# An antibody Fv against a Nocardiopsis cupin

Target, a quercetin dioxygenase-like cupin family protein from Nocardiopsis: MADFATTDARVEFDHGHTEAVHLGGQFLNRMTLEPGWRWSEHMGAEAGTDLCMRTHTCLGMEGTLAFRTADGEEQRVGPGQVAFIPPGHDAWVEGDEPAVIVEWSMDR

Starting Fv, numbered sequentially along each chain: VH: QVQLVQSGAEVKKPGASVKVSCRASGYSKTFRPLHWVRQAPGQGLEWMGWSDPNTGGTNYTQKFQGRVTLTTDTSINTAYMELSRLRPDDTAVYYCARLALFFFPNAPPSPWGQGTLVTVSS VL: QSVLTQPPSASGSPGQSVTISCTGTSNDVELLGYVSWYQHHPGKAPKLMIYEVDERPSGVPDRFSGSKSGNTASLTVSGLQAEDEADYYCNSQLGLPSFVFGGGTKLTVL

Predicted complex (target, then binder):
């Protein structure tokens, strides 16, 4: 059993933070993203790309995370919703509430 | 983009301490943990520990508990590794690095400092 | 000893393929899902070649590839070139907060 609230694996960044736990050989990541957060604005410079090239499988816990995929489609992840986000996306928090997302990696 | 620049080589006697600095330069709004890794002559890479400049959190392998102190000074973007009670087998090149991490939202880069040779001899 | 075991040496002739193994000591097949590989030429800083088992950072030639099967990760160098002669280390985060390097493999190009 693990608890995001007591993990030492935490990273702060502009407009948010992440917390990680390790269970059954997998890492699960809880991201807390503040209103005004946008991947292309806050993460792109350090990643060296205009868009996120990672794949995400995630569950919305709080607030709303919007994303735009390479085909131009926009979708939203809210509480209780599960999404697969392919590479080549941008993402942003919608509304005045933080977005809280839990994500995990698939086996390789 | 981010570069890690370390302090210069040091020669120390057994029983002394050494403090190696690692300064981050370049643009970054992400406060990633900084790792310390050493390589003794003829040996492999050995992970020593990490520090998180944002939370002040640290972790060391059991081998270095009680002898290593990792600190940061965020006002000058500099991390320090201090190793006390030096022995001749502490002779090594010491690196600071940001290792690849799964839980970090960005894919690499994974910058390493240029290394600092610490020689411990009588 | 490291909990990640690598052969101490490997060799191949130019143009051949060489595979370097990295084996964990756990029975848990998920243990090596986050393996990275570092290339280390003497006198230089280590360079990340592969992360997350099989991903290549920008600038790493596609003749470097990674894979995992069970509790063993592998680095394959195809089309072997003289500059590939170096030490190679696997690295994993086997739990929070610990990191570990394998013992290293000296690759010789004959």
């Amino acid at each position: 059993m693990a608890d995001f609230a007591t993990t030492d694996a935490r990273v702060e960044f502009d407009h948010g933070h992440t917390e990680a736990v390790h269970l059954g050989g997998q890492f699960l990541n809880r991201m807390t993203l503040e209103p005004g957060w946008r991947w292309s604005e806050h993460m792109g410079a350090e990643a060296g790309t205009d868009l996120c090239m990672r794949t995400h499988t995630c569950l919305g816990m709080e607030g709303t995370l919007a994303f735009r995929t390479a085909d131009g489609e926009e979708q939203r992840v809210g509480p209780g919703q599960v999404a697969f986000i392919p590479p080549g996306h941008d993402a942003w928090v919608e509304g005045d509430e933080p977005a809280v997302i839990v994500e995990w990696s698939m086996d390789r | 983009q981010v570069q890690l620049v370390q302090s210069g080589a040091e020669v120390k006697k057994p029983g002394a301490s050494v403090k190696v600095s690692c300064r981050a330069s370049g643009y970054s709004k992400t406060f990633r943990p900084l790792h310390w890794v050493r390589q003794a002559p003829g040996q492999g890479l050995e992970w020593m520990g990490w520090s998180d400049p944002n939370t002040g959190g640290t972790n060391y392998t059991q081998k270095f508990q009680g002898r290593v102190t990792l600190t940061t000074d965020t006002s000058i973007n500099t991390a320090y590794m201090e190793l006390s009670r030096l022995r001749p087998d502490d002779t090594a090149v010491y690196y600071c690095a940001r290792l690849a991490l799964f839980f970090f939202p960005n894919a690499p880069p994974s910058p390493w400092g240029q290394g600092t040779l610490v020689t411990v001899s009588s | 000893q490291s909990v990640l075991t690598q052969p101490p040496s490997a060799s191949g002739s130019p143009g051949q393929s060489v595979t370097i193994s990295c084996t964990g000591t756990s029975n848990d097949v998920e243990l090596l899902g986050y393996v990275s590989w570092y290339q280390h030429h003497p006198g230089k800083a280590p360079k990340l070649m592969i992360y997350e088992v099989d991903e290549r950072p920008s600038g790493v030639p596609d003749r470097f590839s990674g894979s995992k099967s069970g509790n063993t990760a592998s680095l394959t160098v195809s089309g072997l070139q003289a500059e590939d002669e170096a030490d190679y280390y696997c690295n994993s985060q086997l739990g929070l907060p610990s990191f570990v390097f394998g013992g290293g493999t000296k690759l010789t190009v004959l």

All structures and binding effects here are computed estimates that would need confirming by experiment.

## The VL loops and their VH neighbours

The first mutant had arginine in place of VL Tyr34, alanine in place of VL Glu52 and serine in place of VL Leu96. Tyr34 had contacted target Phe27 and Ser105, Glu52 had paired with target Arg54 and Arg108, and Leu96 had lain against target Ala9, Val21, His22 and Phe27. The predicted verdict was detrimental, so the starting design remained the reference. No reliable pose emerged; sacrificing nonpolar packing and salt bridges together probably cost too much.

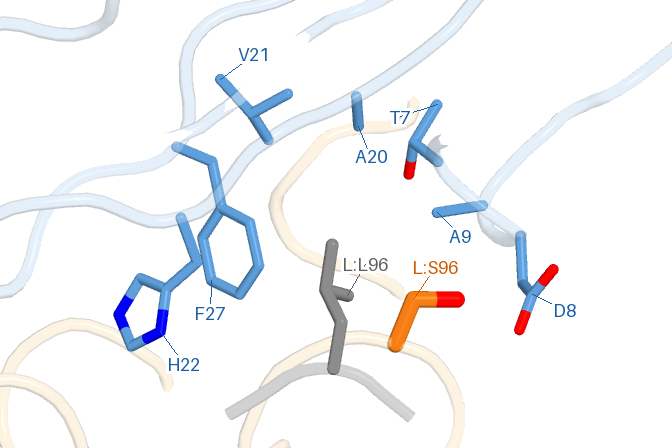
Serine in place of VL Leu96 near target Ala9, Val21, His22 and Phe27, with the old side chain gray, the new one orange and the target blue. Throughout, dashed lines are the polar contacts of just the one model drawn; a bond that most other predictions lack is treated as absent in the text.

Next came tyrosine in place of VH Arg32 and aspartate in place of VH Asn106. Both original residues had only grazed the target, including at Glu46 and Trp39 respectively. These mutations left predicted affinity about unchanged, and the reference stood. Tyr32 settled against target Glu46 while VH Phe103 left target Val11, perhaps an even trade.

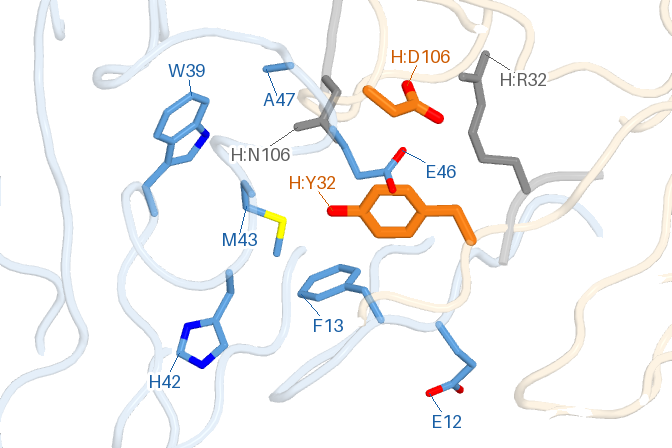
Tyrosine in place of VH Arg32 and aspartate in place of VH Asn106, near target Trp39, Met43 and Glu46.

Serine in place of VH Gly57 and asparagine in place of VL Gly33 replaced two residues with no lasting target contact. The pair was expected to improve binding and became the reference. Asn33, in CDR-L1, hydrogen-bonded to the backbone of target Gly25, although VL Tyr34 lost its bond to target Ser105. Ser57 made no stable contact, so the amide meeting an exposed loop backbone was the likelier explanation.

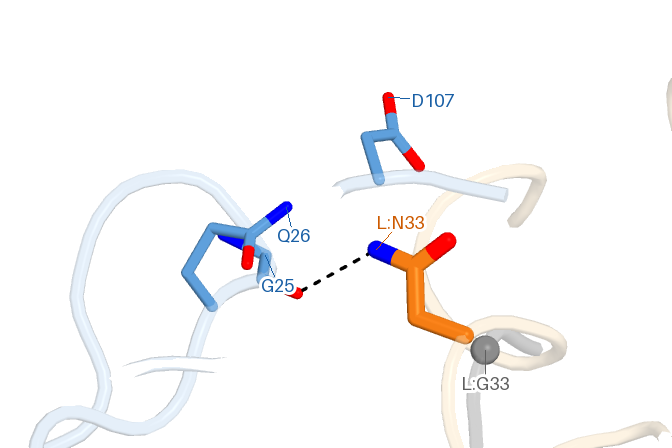
Asparagine in place of VL Gly33, beside target Gly25 and Gln26.

## CDR-H3 and the surface around target Trp39

Tyrosine in place of VH Phe102 came with glycine in place of VH Asn106. Phe102 had rested on target Phe27 and Ser105, and Asn106 on target Trp39. In the prediction this mutant bound better, and both mutations were carried forward. The Fv shifted, seating Tyr102 against target Trp39, Ala47, Cys52 and Arg54, with a hydrogen bond to the Met53 backbone. VH Leu99 and Leu101 gained nonpolar contacts too. The hydroxyl plausibly anchored the ring, though Gly106 may have helped the loop rearrange.

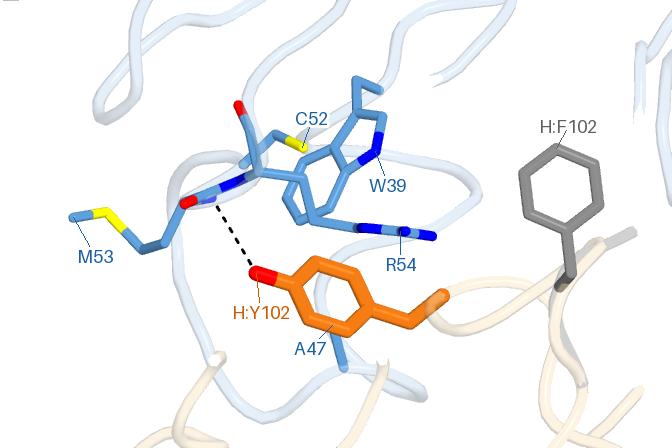
Tyrosine in place of VH Phe102, among target Trp39, Ala47, Cys52, Met53 and Arg54.

Valine in place of VH Tyr102 removed that ring, and isoleucine in place of VH Pro105 removed a residue lying on target Phe27 and Asn29. The computed effect was strongly unfavorable. In an altered pose both new residues gathered around target Val11, and VH Leu101 lost target Phe13, Met43 and Glu46. Fresh greasy contacts apparently could not replace the earlier fit.

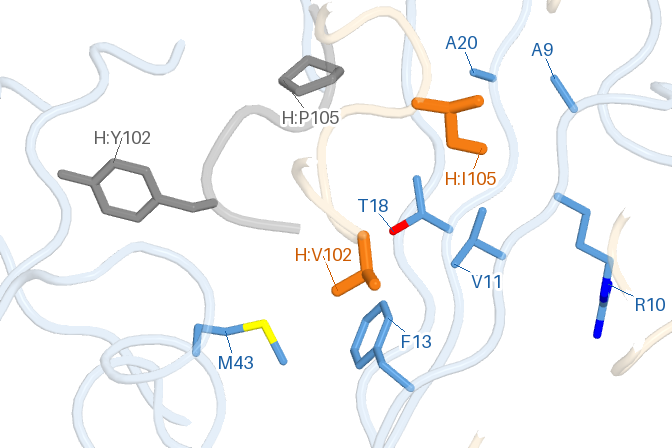
Valine in place of VH Tyr102 and isoleucine in place of VH Pro105, near target Val11, Phe13 and Thr18.

Another mutant had tyrosine in place of VH Leu101 and tryptophan in place of VL Tyr34. Leu101 had nestled against target Val11, Phe13 and Met43, and Tyr34 against target Gln26 and Phe27. The mutations rendered the Fv much less potent in the model, with no trustworthy pose. Either larger side chain may have crowded its site.

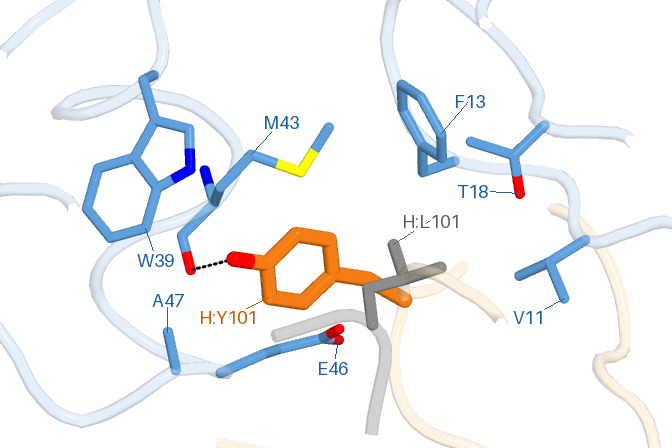
Tyrosine in place of VH Leu101, near target Val11, Phe13 and Met43.

## CDR-L1, CDR-H3 and the target's Gly25 loop and strands

Arginine in place of VH Lys29, which had no persistent contact, accompanied proline in place of VL Asn33, the partner of target Gly25. The computed verdict was detrimental. Arg29 formed a salt bridge with target Asp14, but Pro33 only brushed the target, and neighbouring VL Glu30 and Tyr34 lost contacts along target residues 25 to 27. Proline cannot donate a hydrogen bond and restricts the backbone, which probably outweighed the new charge pair.

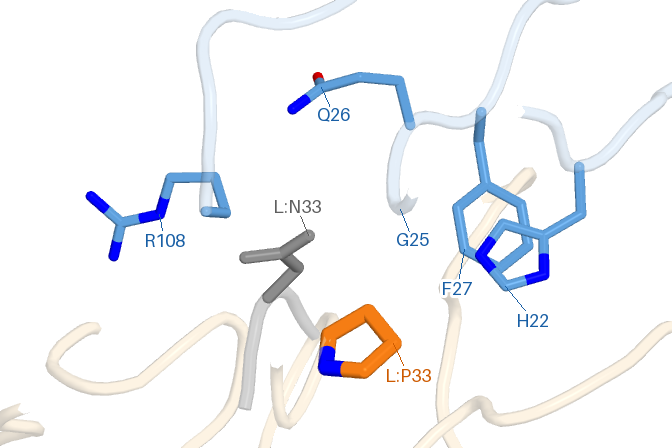
Proline in place of VL Asn33, near target His22, Gly25 and Phe27.

Histidine in place of VH Phe104, aspartate in place of VH Pro105 and isoleucine in place of VL Leu96 were tried together. Phe104 had covered target Val11, Thr18, Ala20 and Asn29; Pro105 had met target Phe27 and Asn29, and Leu96 target Ala9. Predicted affinity fell sharply, and no dependable pose was found. Polar side chains probably suited this largely nonpolar surface poorly.

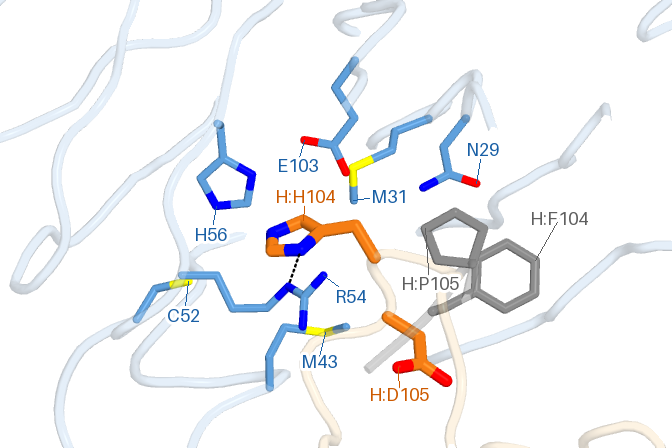
Histidine in place of VH Phe104 and aspartate in place of VH Pro105, near target Asn29, Met31 and Arg54.

Aspartate in place of VH Pro105 appeared again, now with arginine in place of VH Tyr102 and methionine in place of VL Leu96. The original residues had touched target Phe27, Trp39 and Ala9 respectively, among others. This set was expected to weaken binding greatly, and its pose was uncertain. Burying charges is costly, and Arg102 might also have been repelled by target Arg54.

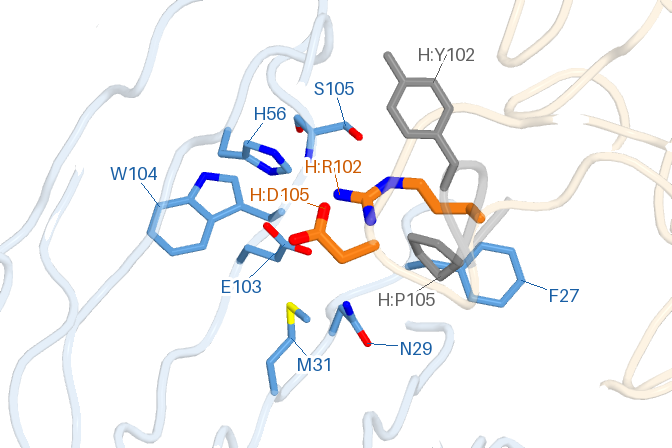
Arginine in place of VH Tyr102 and aspartate in place of VH Pro105, near target Phe27, Asn29 and Glu103.

Glycine in place of VH Ser110, which had no regular target partner, was combined with glycine in place of VL Asn33, removing the amide bonded to target Gly25. The mutant was predicted to bind far worse and had no credible pose. Since the starting design had docked with Gly33, the missing bond seemed an incomplete explanation; extra flexibility in CDR-H3 may have contributed.

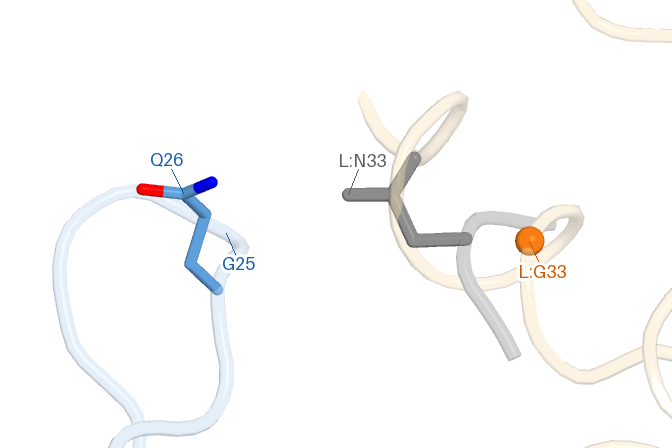
Glycine in place of VL Asn33, beside target Gly25 and Gln26.

## The VH loops and target Phe13 and Phe27

Leucine in place of VH Thr30 came with isoleucine in place of VH Tyr102. Thr30 had touched target Glu12 and Phe13 and bonded to the Asp14 backbone, while Tyr102 had occupied the site by target Trp39. The modelled effect was unfavorable. The Fv moved, Leu30 found no partner, and Ile102 went to target Phe27. Both mutations removed hydroxyls that had probably helped fix the pose.

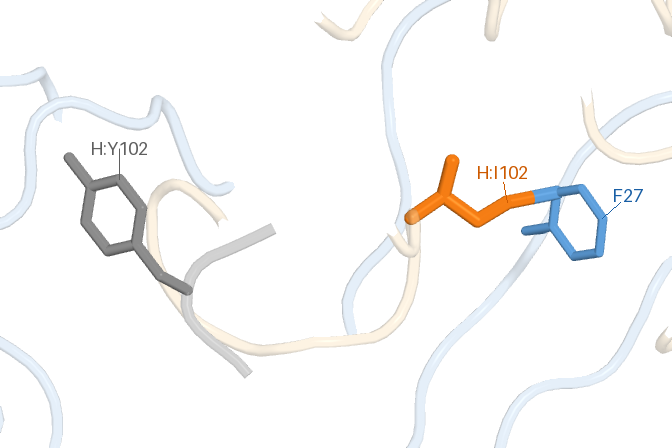
Isoleucine in place of VH Tyr102, beside target Phe27.

The next mutant had alanine in place of VH Asp52, serine in place of VL Asn33 and leucine in place of VL Gln93. These positions had, respectively, skimmed target Arg10, bonded to target Gly25 and leaned on target Phe27. The mutations rendered the Fv less potent in the prediction. Leu93 kept that contact, but Ser33 scarcely reached Gly25, perhaps being too short. The pose changed, and VH Leu101 left target Phe13 and Met43.

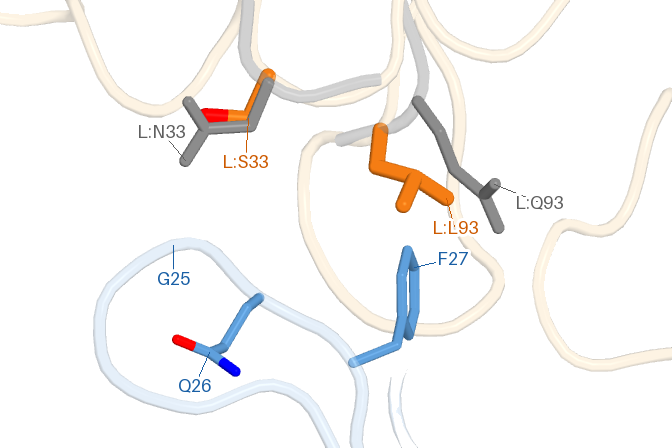
Serine in place of VL Asn33 and leucine in place of VL Gln93, near target Gly25 and Phe27.

Leucine in place of VH Phe103, phenylalanine in place of VL Asn33 and glutamate in place of VL Asp54 followed. Phe103 and Asp54 had lightly touched target Arg54 and Arg108 respectively, and Asn33 had held target Gly25. The predicted verdict was strongly detrimental. Phe33 spread over target Gln26 and residues 105 to 107, and Leu103 met target Ala20. The accompanying shift drew VH Leu99 and Leu101 from their nonpolar partners, probably the greater loss.

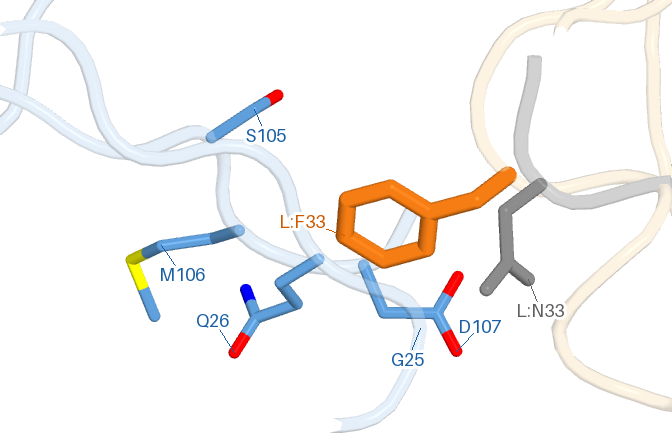
Phenylalanine in place of VL Asn33, near target Gln26, Ser105, Met106 and Asp107.

Glycine in place of VH Asp52, at the edge of target Arg10, was paired with leucine in place of VH Tyr102, the ring against target Trp39. Together they lowered predicted affinity. Gly52 made no contact, and Leu102 moved to target Phe27 as isoleucine had. An aliphatic side chain seemed unable to hold the tyrosine's site.

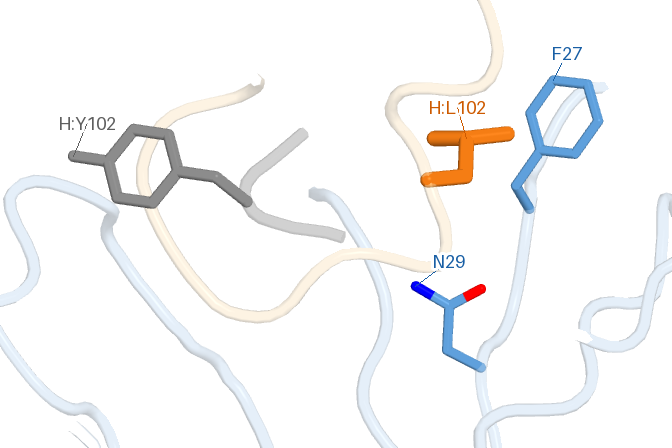
Leucine in place of VH Tyr102, near target Phe27 and Asn29.

## Around the target's Val11 strand

One mutant combined asparagine in place of VH Asp52, isoleucine in place of VH Leu101 and threonine in place of VL Pro97. Asp52 had hardly reached target Arg10, Leu101 had contacted target Val11, Phe13 and Met43, and Pro97 had no consistent partner. The trio was expected to improve binding greatly and became the reference. Asn52 hydrogen-bonded to the backbone of target Asp8 and Arg10, while VH Arg32 and Asn54 gained bonds to the target Glu12 backbone. Ile101 kept leucine's partners, and Thr97 had none. Unlike aspartate, asparagine can donate hydrogen bonds to backbone carbonyls, a plausible cause, though no mutant isolated it.

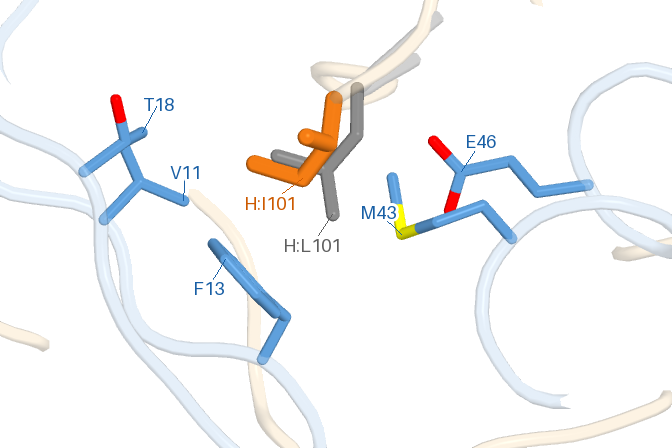
Isoleucine in place of VH Leu101, against target Val11, Phe13 and Met43.

Valine in place of VH Ala100, glycine in place of VL Glu30 and threonine in place of VL Leu32 came next. Ala100 had touched target Glu46 and Glu30 target Gly25, while Leu32 had been free of the target. The model had this mutant binding far worse. Thr32 reached target Phe27, but Val100 and Gly30 made no contacts, and the displaced VH Leu99 and Ile101 lost target Val11. Valine may have been too bulky for alanine's position.

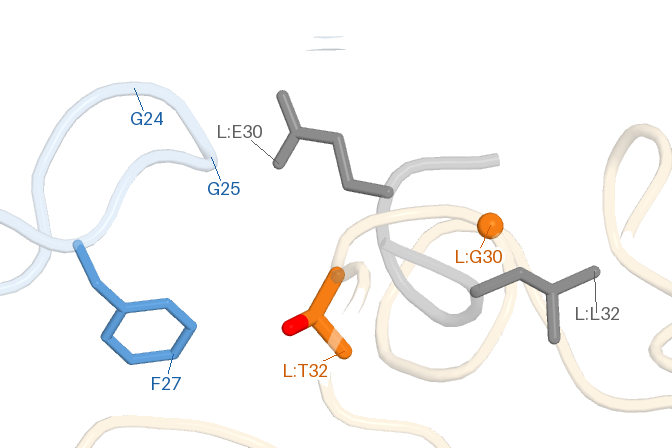
Glycine in place of VL Glu30 and threonine in place of VL Leu32, near target Gly24, Gly25 and Phe27.

Alanine in place of VH Pro33 and tyrosine in place of VH Phe104 altered two residues resting on target Val11, with Phe104 also covering target Ala9, Thr18 and Ala20. The computed effect was strongly unfavorable, and the reference stood. Ala33 lost contact, and Tyr104 left the patch to hydrogen-bond with target Glu46. A hydroxyl, apparently useful at VH 102, may have been hard to bury here.

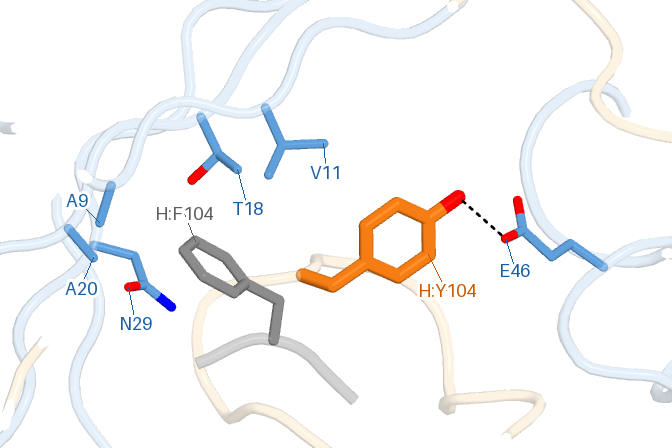
Tyrosine in place of VH Phe104, with target Val11, Thr18, Ala20 and Glu46.

## What the predictions favored

The best design carried VH Asn52, Ser57, Ile101, Tyr102 and Gly106, with VL Asn33 and Thr97. It was predicted to bind far better than the start, with moderate confidence in its interface.

Its sequence was: VH: QVQLVQSGAEVKKPGASVKVSCRASGYSKTFRPLHWVRQAPGQGLEWMGWSNPNTGSTNYTQKFQGRVTLTTDTSINTAYMELSRLRPDDTAVYYCARLAIYFFPGAPPSPWGQGTLVTVSS VL: QSVLTQPPSASGSPGQSVTISCTGTSNDVELLNYVSWYQHHPGKAPKLMIYEVDERPSGVPDRFSGSKSGNTASLTVSGLQAEDEADYYCNSQLGLTSFVFGGGTKLTVL

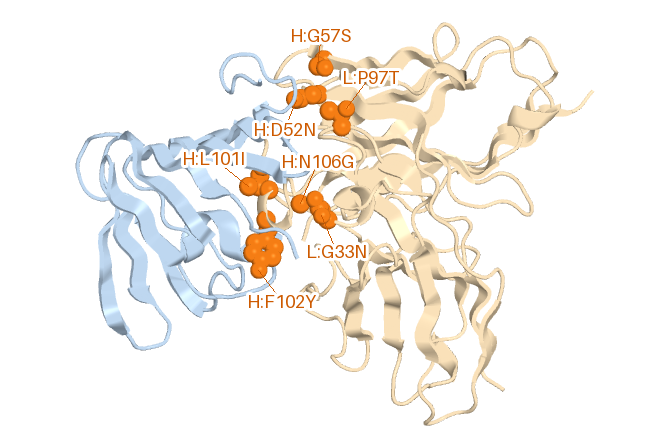
The final complex, with the target pale blue, the Fv pale orange and side chains that differ from the start as orange spheres.

The predictions favored nonpolar cover around target Val11, Phe13 and Ala20, supplied by VH Pro33, Leu99, Ile101 and Phe104. They favored tyrosine at VH 102, packing by target Trp39 and bonding to the Met53 backbone, and asparagines at VH 52 and VL 33 to engage exposed target backbone. VH Pro105 and VL Tyr34 and Leu96 enclosed target Phe27, while acidic VL Glu52, Asp54 and Glu55 matched target Arg54 and Arg108.

Because mutations came in groups, the cautions are inferences. The predictions disfavored mutants with aliphatic or charged residues at VH 102, polar groups at VH 104 or 105, larger rings at VH 101 and VL 34, or no asparagine at VL 33. New contacts did not compensate when a shifted pose pulled VH 99 and 101 off the target's nonpolar patch.